# Reading a nanobody interface with a Streptomyces DUF2470 protein

The starting design is a 122-residue nanobody that sits across the strands and neighbouring loops of its target, a DUF2470 domain-containing protein from Streptomyces.

Starting nanobody: EVQLVESGGGLVQPGGSLTLSCAASGFTFSSYFMAWYRQAPGKKRELVAGISSGGSGTYMDSVKGRFTISRDNAKNSVYLQMNSLRAEDTAVYYCARVAESERRRSGFSDSWGQGTLVTVSS

Target, possibly one domain of the full protein: MCGGPAHAGPPPRTERRHVMPRPTLPSSHMDAEAAAWATVLVHRHLMHAIVRVPTGQWLVQHEPHGSVQLLEGPADVLDLAATIQRQLRTARPDSR

Backbone model:
């Protein structure tokens, strides 16, 4: 469960979890988790746009007028979110 | 009131080229991501390519390097240039709006054209 990030931020169920394959979630649950992360990433201005198309892919644009990355499914969105969180932790300025 | 009209489909030989067009009306075209989908007989509809409001395209692996998506915001139109066509590209092709409110990830297209048939056959 998660000792997750005691930080305000993303939904509490998710944290750095790409060490091992995770159990398969039902697709609608994983879609919902990906959507929650997409909302957080865009709202916090960490991504410019993240949109899901009806066939299950996600189109992601990191910055205005930047290239668009195509992600095949919600698991890829979760992986992206985890990567960004890890990068923020590493690149964080002083403890202030 | 959202209207999307595809055109440009036809019969072409393997290795040939076609350009599909989609004329859009009823919404602020320049604000939306747009996409092309296709549906071959007996198969589910699949994404082919998407394009951001600013014109940056992205492609499924099956068409990357052969197809180019583009848009002309002054003409409210999106295009799909298809080169090096193969028999497996035979399908009805659909233009779709990807709703910008889906920045919050709830995005899905609820607006499709009627489609244009592309047949690749020798």
């Amino acid at each position: 469960m998660c000792g997750g990030p005691a930080h305000a931020g993303p939904p509490p169920r998710t944290e750095r979890r790409h060490v091992m394959p995770r159990p398969t979630l039902p697709s609608s649950h994983m879609d919902a988790e990906a959507a929650a992360w997409a909302t957080v990433l865009v709202h916090r201005h960490l991504m410019h746009a993240i949109v899901r198309v009806p066939t299950g892919q996600w189109l992601v644009q990191h910055e205005p007028h930047g290239s668009v990355q195509l992600l095949e499914g919600p698991a890829d969105v979760l992986d992206l979110a985890a990567t960004i969180q890890r990068q923020l932790r590493t690149a964080r300025p002083d403890s202030r | 009131e959202v209207q999307l009209v595809e055109s440009g489909g036809g019969l072409v030989q393997p290795g040939g080229s076609l350009t599909l067009s989609c004329a859009a009306s009823g919404f602020t075209f320049s604000s939306y991501f747009m996409a092309w989908y296709r549906q071959a007989p007996g198969k589910k509809r699949e994404l082919v390519a998407g394009i951001s409001s600013g014109g940056s395209g992205t492609y499924m692996d099956s068409v990357k390097g052969r197809f180019t998506i583009s848009r002309d915001n002054a003409k409210n139109s999106v295009y799909l240039q298809m080169n090096s066509l193969r028999a497996e590209d035979t399908a009805v092709y659909y233009c779709a709006r990807v709703a910008e409110s889906e920045r919050r990830r709830s995005g899905f297209s609820d607006s499709w054209g009627q489609g244009t048939l592309v047949t690749v056959s020798s």

None of these binders has been made or tested; their structures and binding outcomes are all predictions. Residues are numbered sequentially along each chain, not by an antibody scheme.

In the binder's CDR1, F33 rests on target strand residues A49, V51 and L59. In CDR2, S56 and T58 form hydrogen bonds to the backbone of a target loop. In CDR3, V98 meets target V51 and V53, while R105 reaches A35 and A38 on a target helix. The framework joins in, with Y37 against target T55, L47 against target Q57, and M60 against target Q57 and L70.

Each mutant is built on the best design so far, called the reference, and compared with it.

## CDR2 and the target loop

Judge the S56F mutant: does predicted binding drop?

Result: No, it climbs. The serine's hydrogen bond to the backbone of target G66 gives way to a ring lying against target H65 and G66. Glycine leaves the loop backbone exposed, and covering that surface is probably worth more than the polar contact. S56F is carried forward.

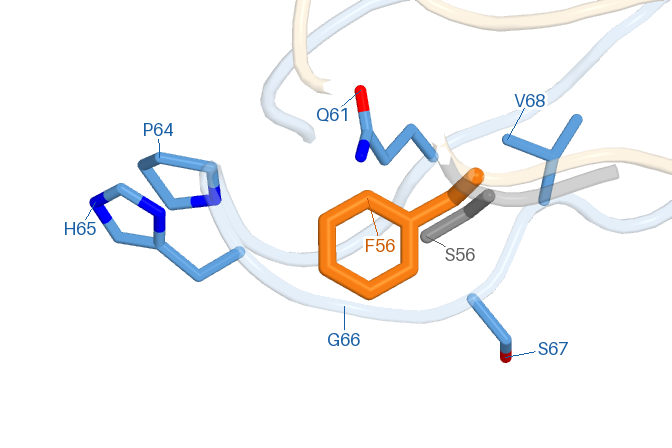
S56F beside target H65, G66 and S67, with the old side chain in gray, the new one in orange and target residues in blue. Here and below, any dashes link polar atoms that lie close in one sampled model; the description keeps to bonds found in a majority of the models.

What is the predicted binding outcome of S52R?

Result: A large reduction. Binder S52 only grazes target Q61 and V68, yet with arginine there the nanobody cannot be placed reliably. A long, charged side chain may have too little room. S52 stays.

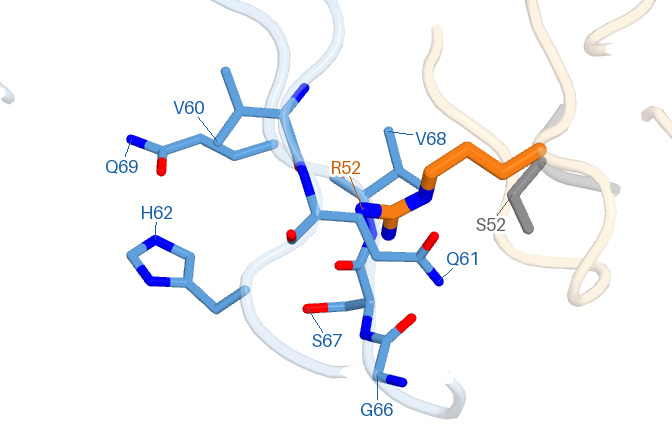
S52R laid onto the earlier design's pose, near target Q61, H62 and V68.

Does S52T bring stronger predicted binding than the reference?

Result: No, it weakens sharply. Threonine keeps the hydroxyl and adds just a methyl group near target Q61 and V68, but again no dependable pose emerges. Together with arginine, this suggests that the site tolerates very little added bulk, so serine is retained.

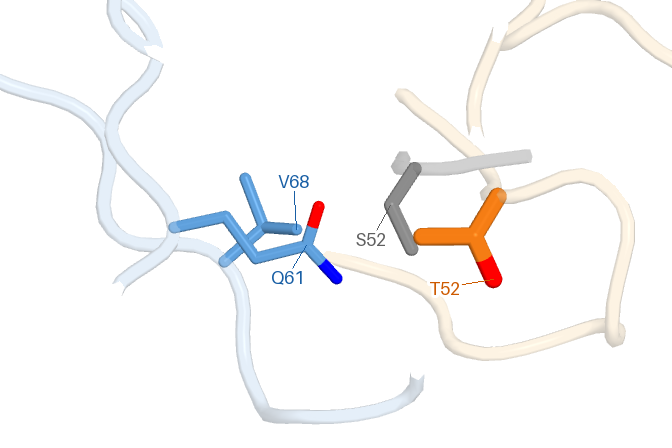
S52T next to target Q61 and V68.

Would dropping T58I from the panel mean missing a better binder?

Result: No, drop it; predicted binding declines steeply. Binder T58 lies against target V68 and L70 and hydrogen-bonds to the V68 backbone. Isoleucine might seem to suit those nonpolar neighbours, but it leaves the docking uncertain. Either the extra size or the missing hydroxyl could be responsible.

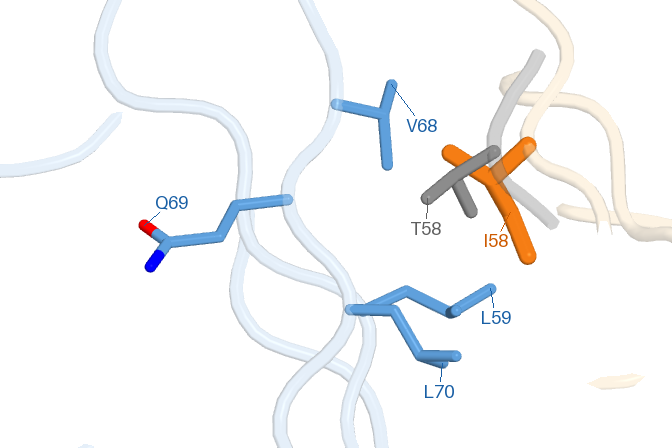
T58I among target L59, V68 and L70.

In predicted binding, is T58A an improvement or a regression?

Result: An improvement. Alanine gives up the hydrogen bond while staying in contact with target V68 and L70. The hydroxyl therefore looks dispensable, and bulk becomes the likelier trouble with isoleucine. A lone methyl group may let CDR2 settle more comfortably. T58A joins S56F in the reference.

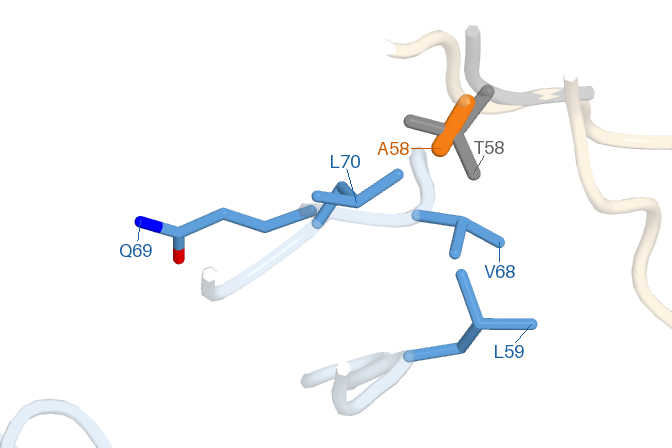
T58A among target L59, V68 and L70.

## The CDRs around the target strands

Judge the R104T mutant: does modelled binding drop?

Result: No, it holds steady. In CDR3, R104 brushes target helix residues T39 and V42, whereas threonine skims target V42 and the strand from A49 to V51. Binder A58 also loses its contact with target L70. Trading one set of marginal contacts for another seems to matter little, and R104 stays.

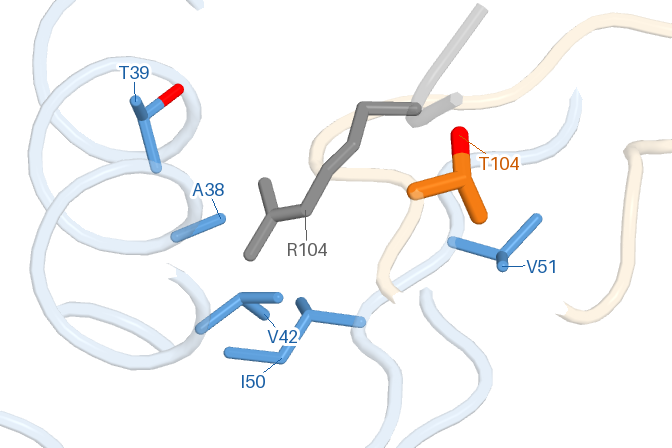
R104T near target T39, V42, I50 and V51.

What is the computed binding outcome of A99F+F108M?

Result: No meaningful shift. Binder A99 sits against target V51, while the larger phenylalanine only grazes V51 and R52. Further along CDR3, F108 lightly touches target R52 and P54, and methionine finds no lasting partner. Neither new side chain gains a firm seat, and the pair is set aside.

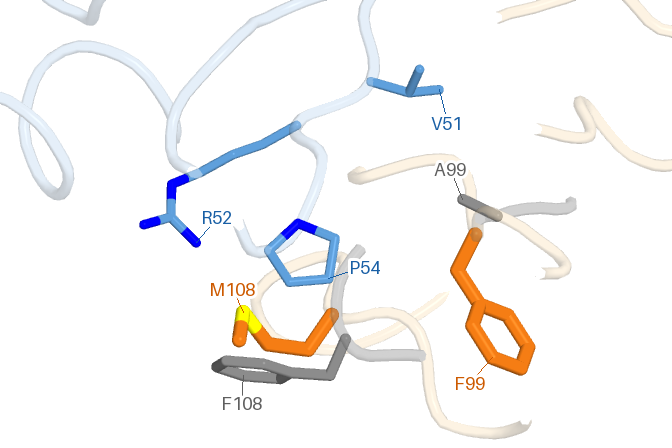
A99F+F108M with target V51, R52 and P54.

Does A58S+S101M bring stronger predicted binding than the reference?

Result: No, it weakens. Serine at binder position 58 meets target V68 and L70, as alanine does. In CDR3, S101 brushes target A49, and methionine extends that faint contact to I50 and V51. A hydroxyl beside nonpolar residues may carry a cost, but neither substitution is tried alone. The reference is unchanged.

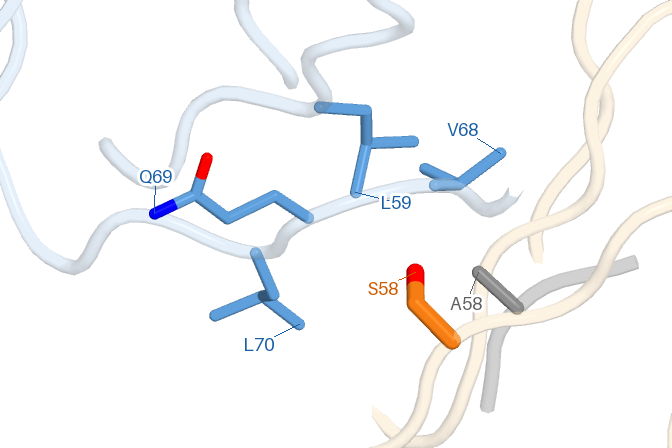
A58S beside target L59, V68 and L70.

Would leaving out G57N+F108I mean missing a better binder?

Result: No, predicted binding falls a long way, so the pair is left out. Binder G57 is just within reach of target V68, as F108 is of target R52 and P54; the mutant has no trustworthy pose. Since an earlier mutant tolerates replacing F108, suspicion leans toward the glycine, whose small size or backbone freedom CDR2 may need. This pair cannot settle it.

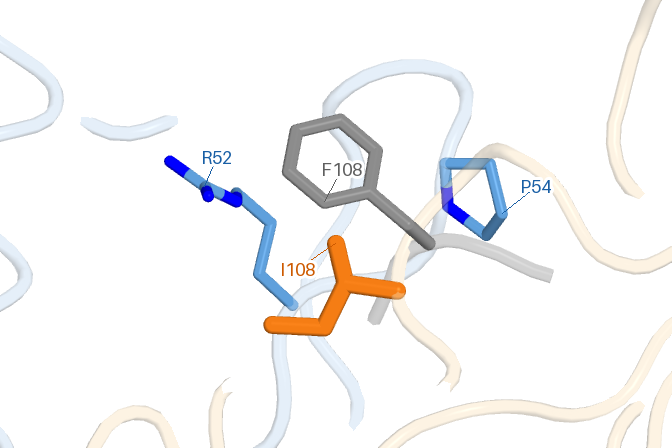
F108I near target R52 and P54.

In modelled binding, is F33Y+S109G an improvement or a regression?

Result: A regression. Tyrosine preserves the contacts of binder F33 with target A49, V51 and L59, and adds a hydrogen bond to target Q61. CDR3 position 109 skims target P54 either way, while binder A58 loses target L70. Burying a hydroxyl or loosening CDR3 could outweigh the new bond, though the contacts do not identify the cause. Neither substitution is kept.

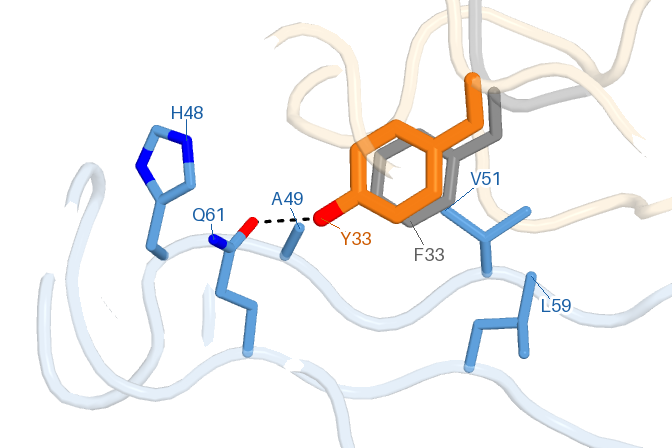
F33Y with target A49, V51, L59 and Q61.

Judge the F56M mutant: does predicted binding drop?

Result: No, it stays about level. In the current reference, binder F56 covers target H65, G66 and S67. Methionine keeps G66 and S67, suggesting that a flexible nonpolar chain can do much of the ring's job. F56 remains.

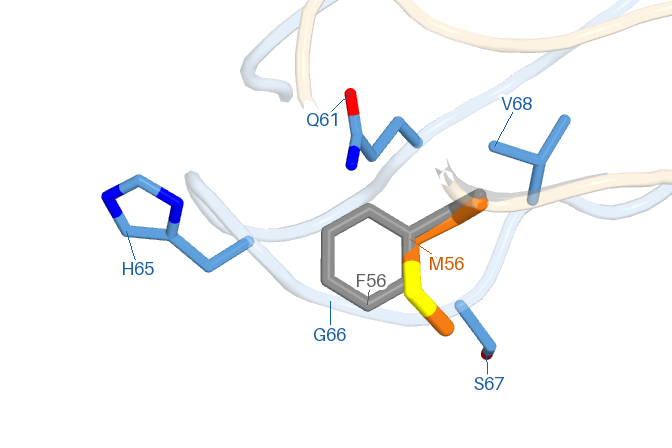
F56M against target H65, G66 and S67.

## CDR3 and the target's strands and helix

What is the predicted binding outcome of V98L+A99Y?

Result: An improvement. Binder V98 rests on target V53 in this reference, whereas leucine engages target V51. Position 99 goes from resting on V51 to lightly touching V51 and R52, and binder framework residues Y37 and L47 both gain contact with V53. The nonpolar strand surface seems better covered overall, though neither substitution can claim the credit alone. Both enter the reference.

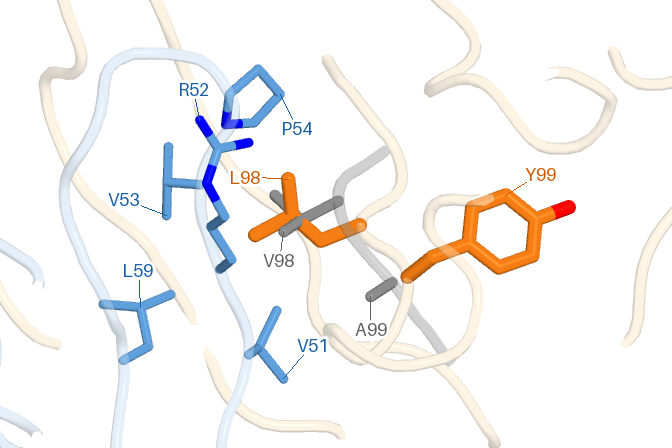
V98L+A99Y beside target V51, R52 and V53.

Does L98V+E100F bring stronger computed binding than the reference?

Result: No, it weakens greatly. Binder L98 leans on target V51, and E100 grazes target I50 and V51; with both replaced, the complex has no convincing arrangement. Valine is tolerated at 98 in earlier designs, which points tentatively to the bulky ring at 100, but those designs lack Y99. The reference stands.

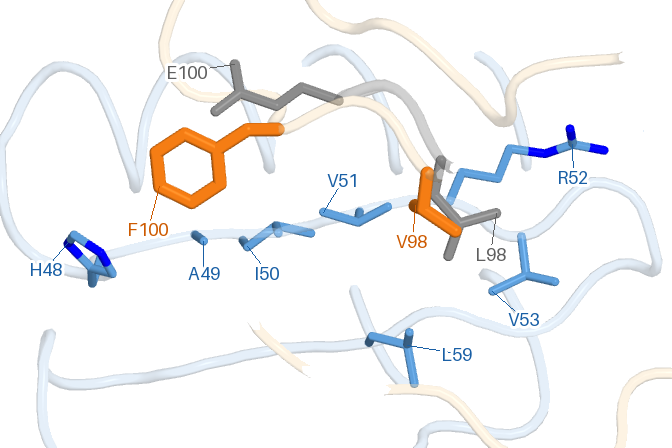
L98V+E100F laid onto the earlier design's pose, near target A49, I50, V51 and V53.

Would dropping R104G from the panel mean missing a better binder?

Result: No, it is predicted to bind about the same. Binder R104 has no persistent target contact in this reference, and neither does glycine. As with threonine, the side chain appears to contribute little. Arginine stays.

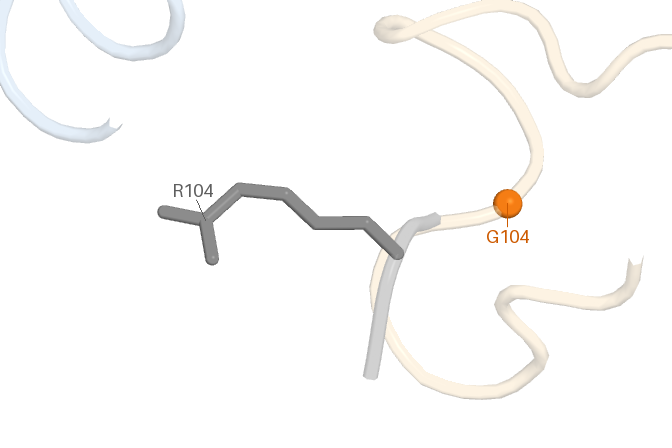
R104G with the old binder laid onto the new pose and no target residue close enough to draw.

In predicted binding, is S101I an improvement or a regression?

Result: An improvement. Binder S101 now lies at the edge of target A35, A38, I50 and W58, where helix meets strands. Isoleucine nestles against all of them, and its backbone forms a hydrogen bond with that of I50. Binder F33 also gains target V68. The branched side chain probably fills a nonpolar hollow and steadies CDR3 alongside the strand. S101I is carried forward.

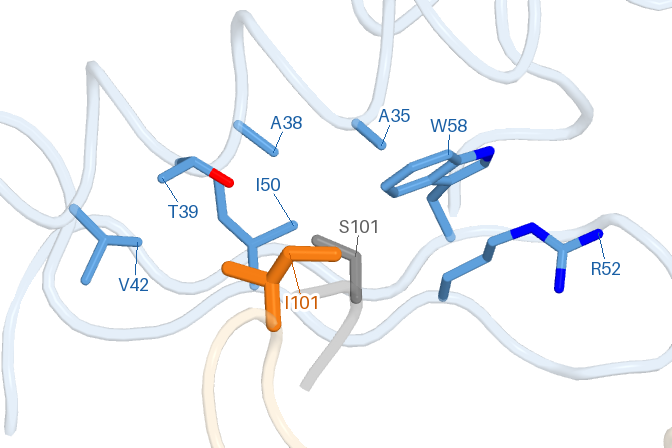
S101I among target A35, A38, I50 and W58.

## The strand face and its neighbouring loop

Judge the F33V+A58L mutant: does modelled binding drop?

Result: Yes, it drops heavily. Binder F33 spans target A49, V51, L59 and V68, and A58 sits against V68. The mutant cannot be positioned with confidence. Shrinking the broad ring and crowding position 58 are both plausible causes, the latter echoing T58I. Neither substitution is kept.

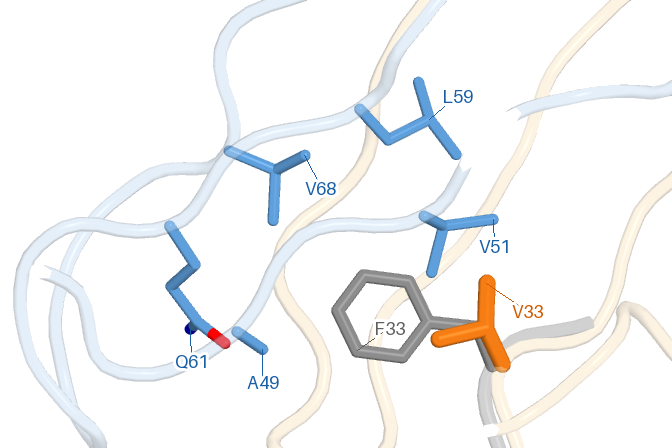
F33V laid onto the earlier design's pose, with target A49, V51, L59 and V68.

What is the predicted binding outcome of L98G?

Result: A large reduction. Leucine presses against target V51, which glycine hardly reaches, and a new contact between binder Y37 and target P54 does not compensate. Removing the side chain probably leaves a gap and makes CDR3 more flexible. L98 stays.

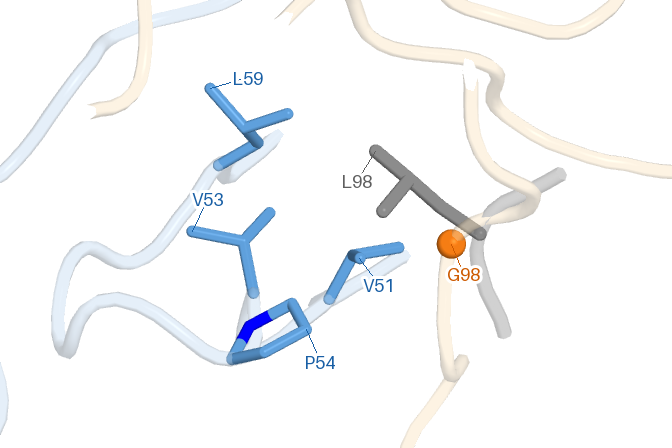
L98G near target V51, V53 and P54.

Does F56Y bring stronger predicted binding than the reference?

Result: No, it roughly matches the reference. Tyrosine covers target H65, G66 and S67 just as phenylalanine does, and adds a hydrogen bond to the H65 backbone. That bond may only repay the cost of taking polar groups away from water. F56 is retained.

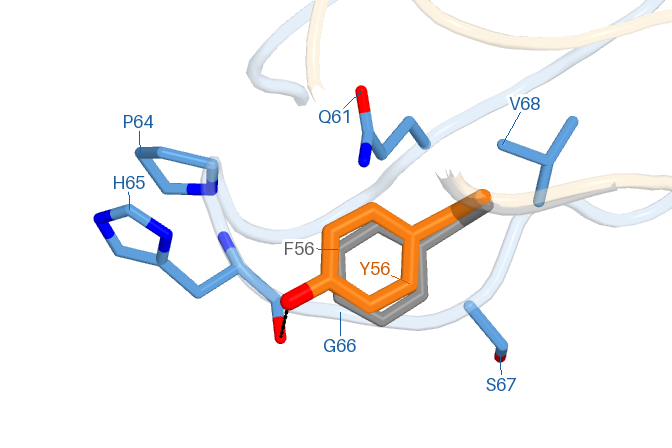
F56Y against target H65, G66 and S67.

## The whole interface

The best design carries S56F+T58A+V98L+A99Y+S101I and is predicted to bind far better than the start, with a confidently modelled interface.

Its sequence: EVQLVESGGGLVQPGGSLTLSCAASGFTFSSYFMAWYRQAPGKKRELVAGISSGGFGAYMDSVKGRFTISRDNAKNSVYLQMNSLRAEDTAVYYCARLYEIERRRSGFSDSWGQGTLVTVSS

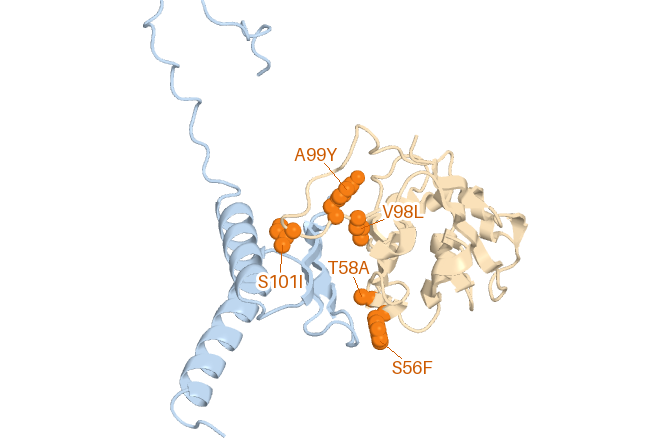
The final complex, with the target in pale blue, the binder in pale orange and side chains that differ from the start as orange spheres.

The predictions favor nonpolar coverage of the target's strands. Binder F33 spreads over target A49, V51, L59 and V68, while L98, introduced together with Y99, supplies aliphatic bulk against V51. Framework residues Y37, L47 and M60, never varied here, extend the contact across target V53, T55, Q57 and L70.

Between the target's helix and strands, the predictions favor isoleucine at binder position 101. Beside it, E100 lies on target A49 and V51, and E102 meets target T39 and H43, hydrogen-bonding to the histidine. Elsewhere, binder D61 sits close to target E72, a possible repulsion that no mutant probes.

In CDR2, the favored pattern is a large side chain over the target loop with small ones nearby: phenylalanine, tyrosine or methionine at 56, alanine at 58, serine at 52 and, less certainly, glycine at 57.

The predictions argue against adding bulk at 52 or 58 and against stripping the side chain from 98. Paired substitutions also suggest caution in replacing F33 or putting a ring at 100, while position 104 makes little difference. Across these mutants, well-fitted nonpolar contact is a better guide to predicted binding than an extra side-chain hydrogen bond.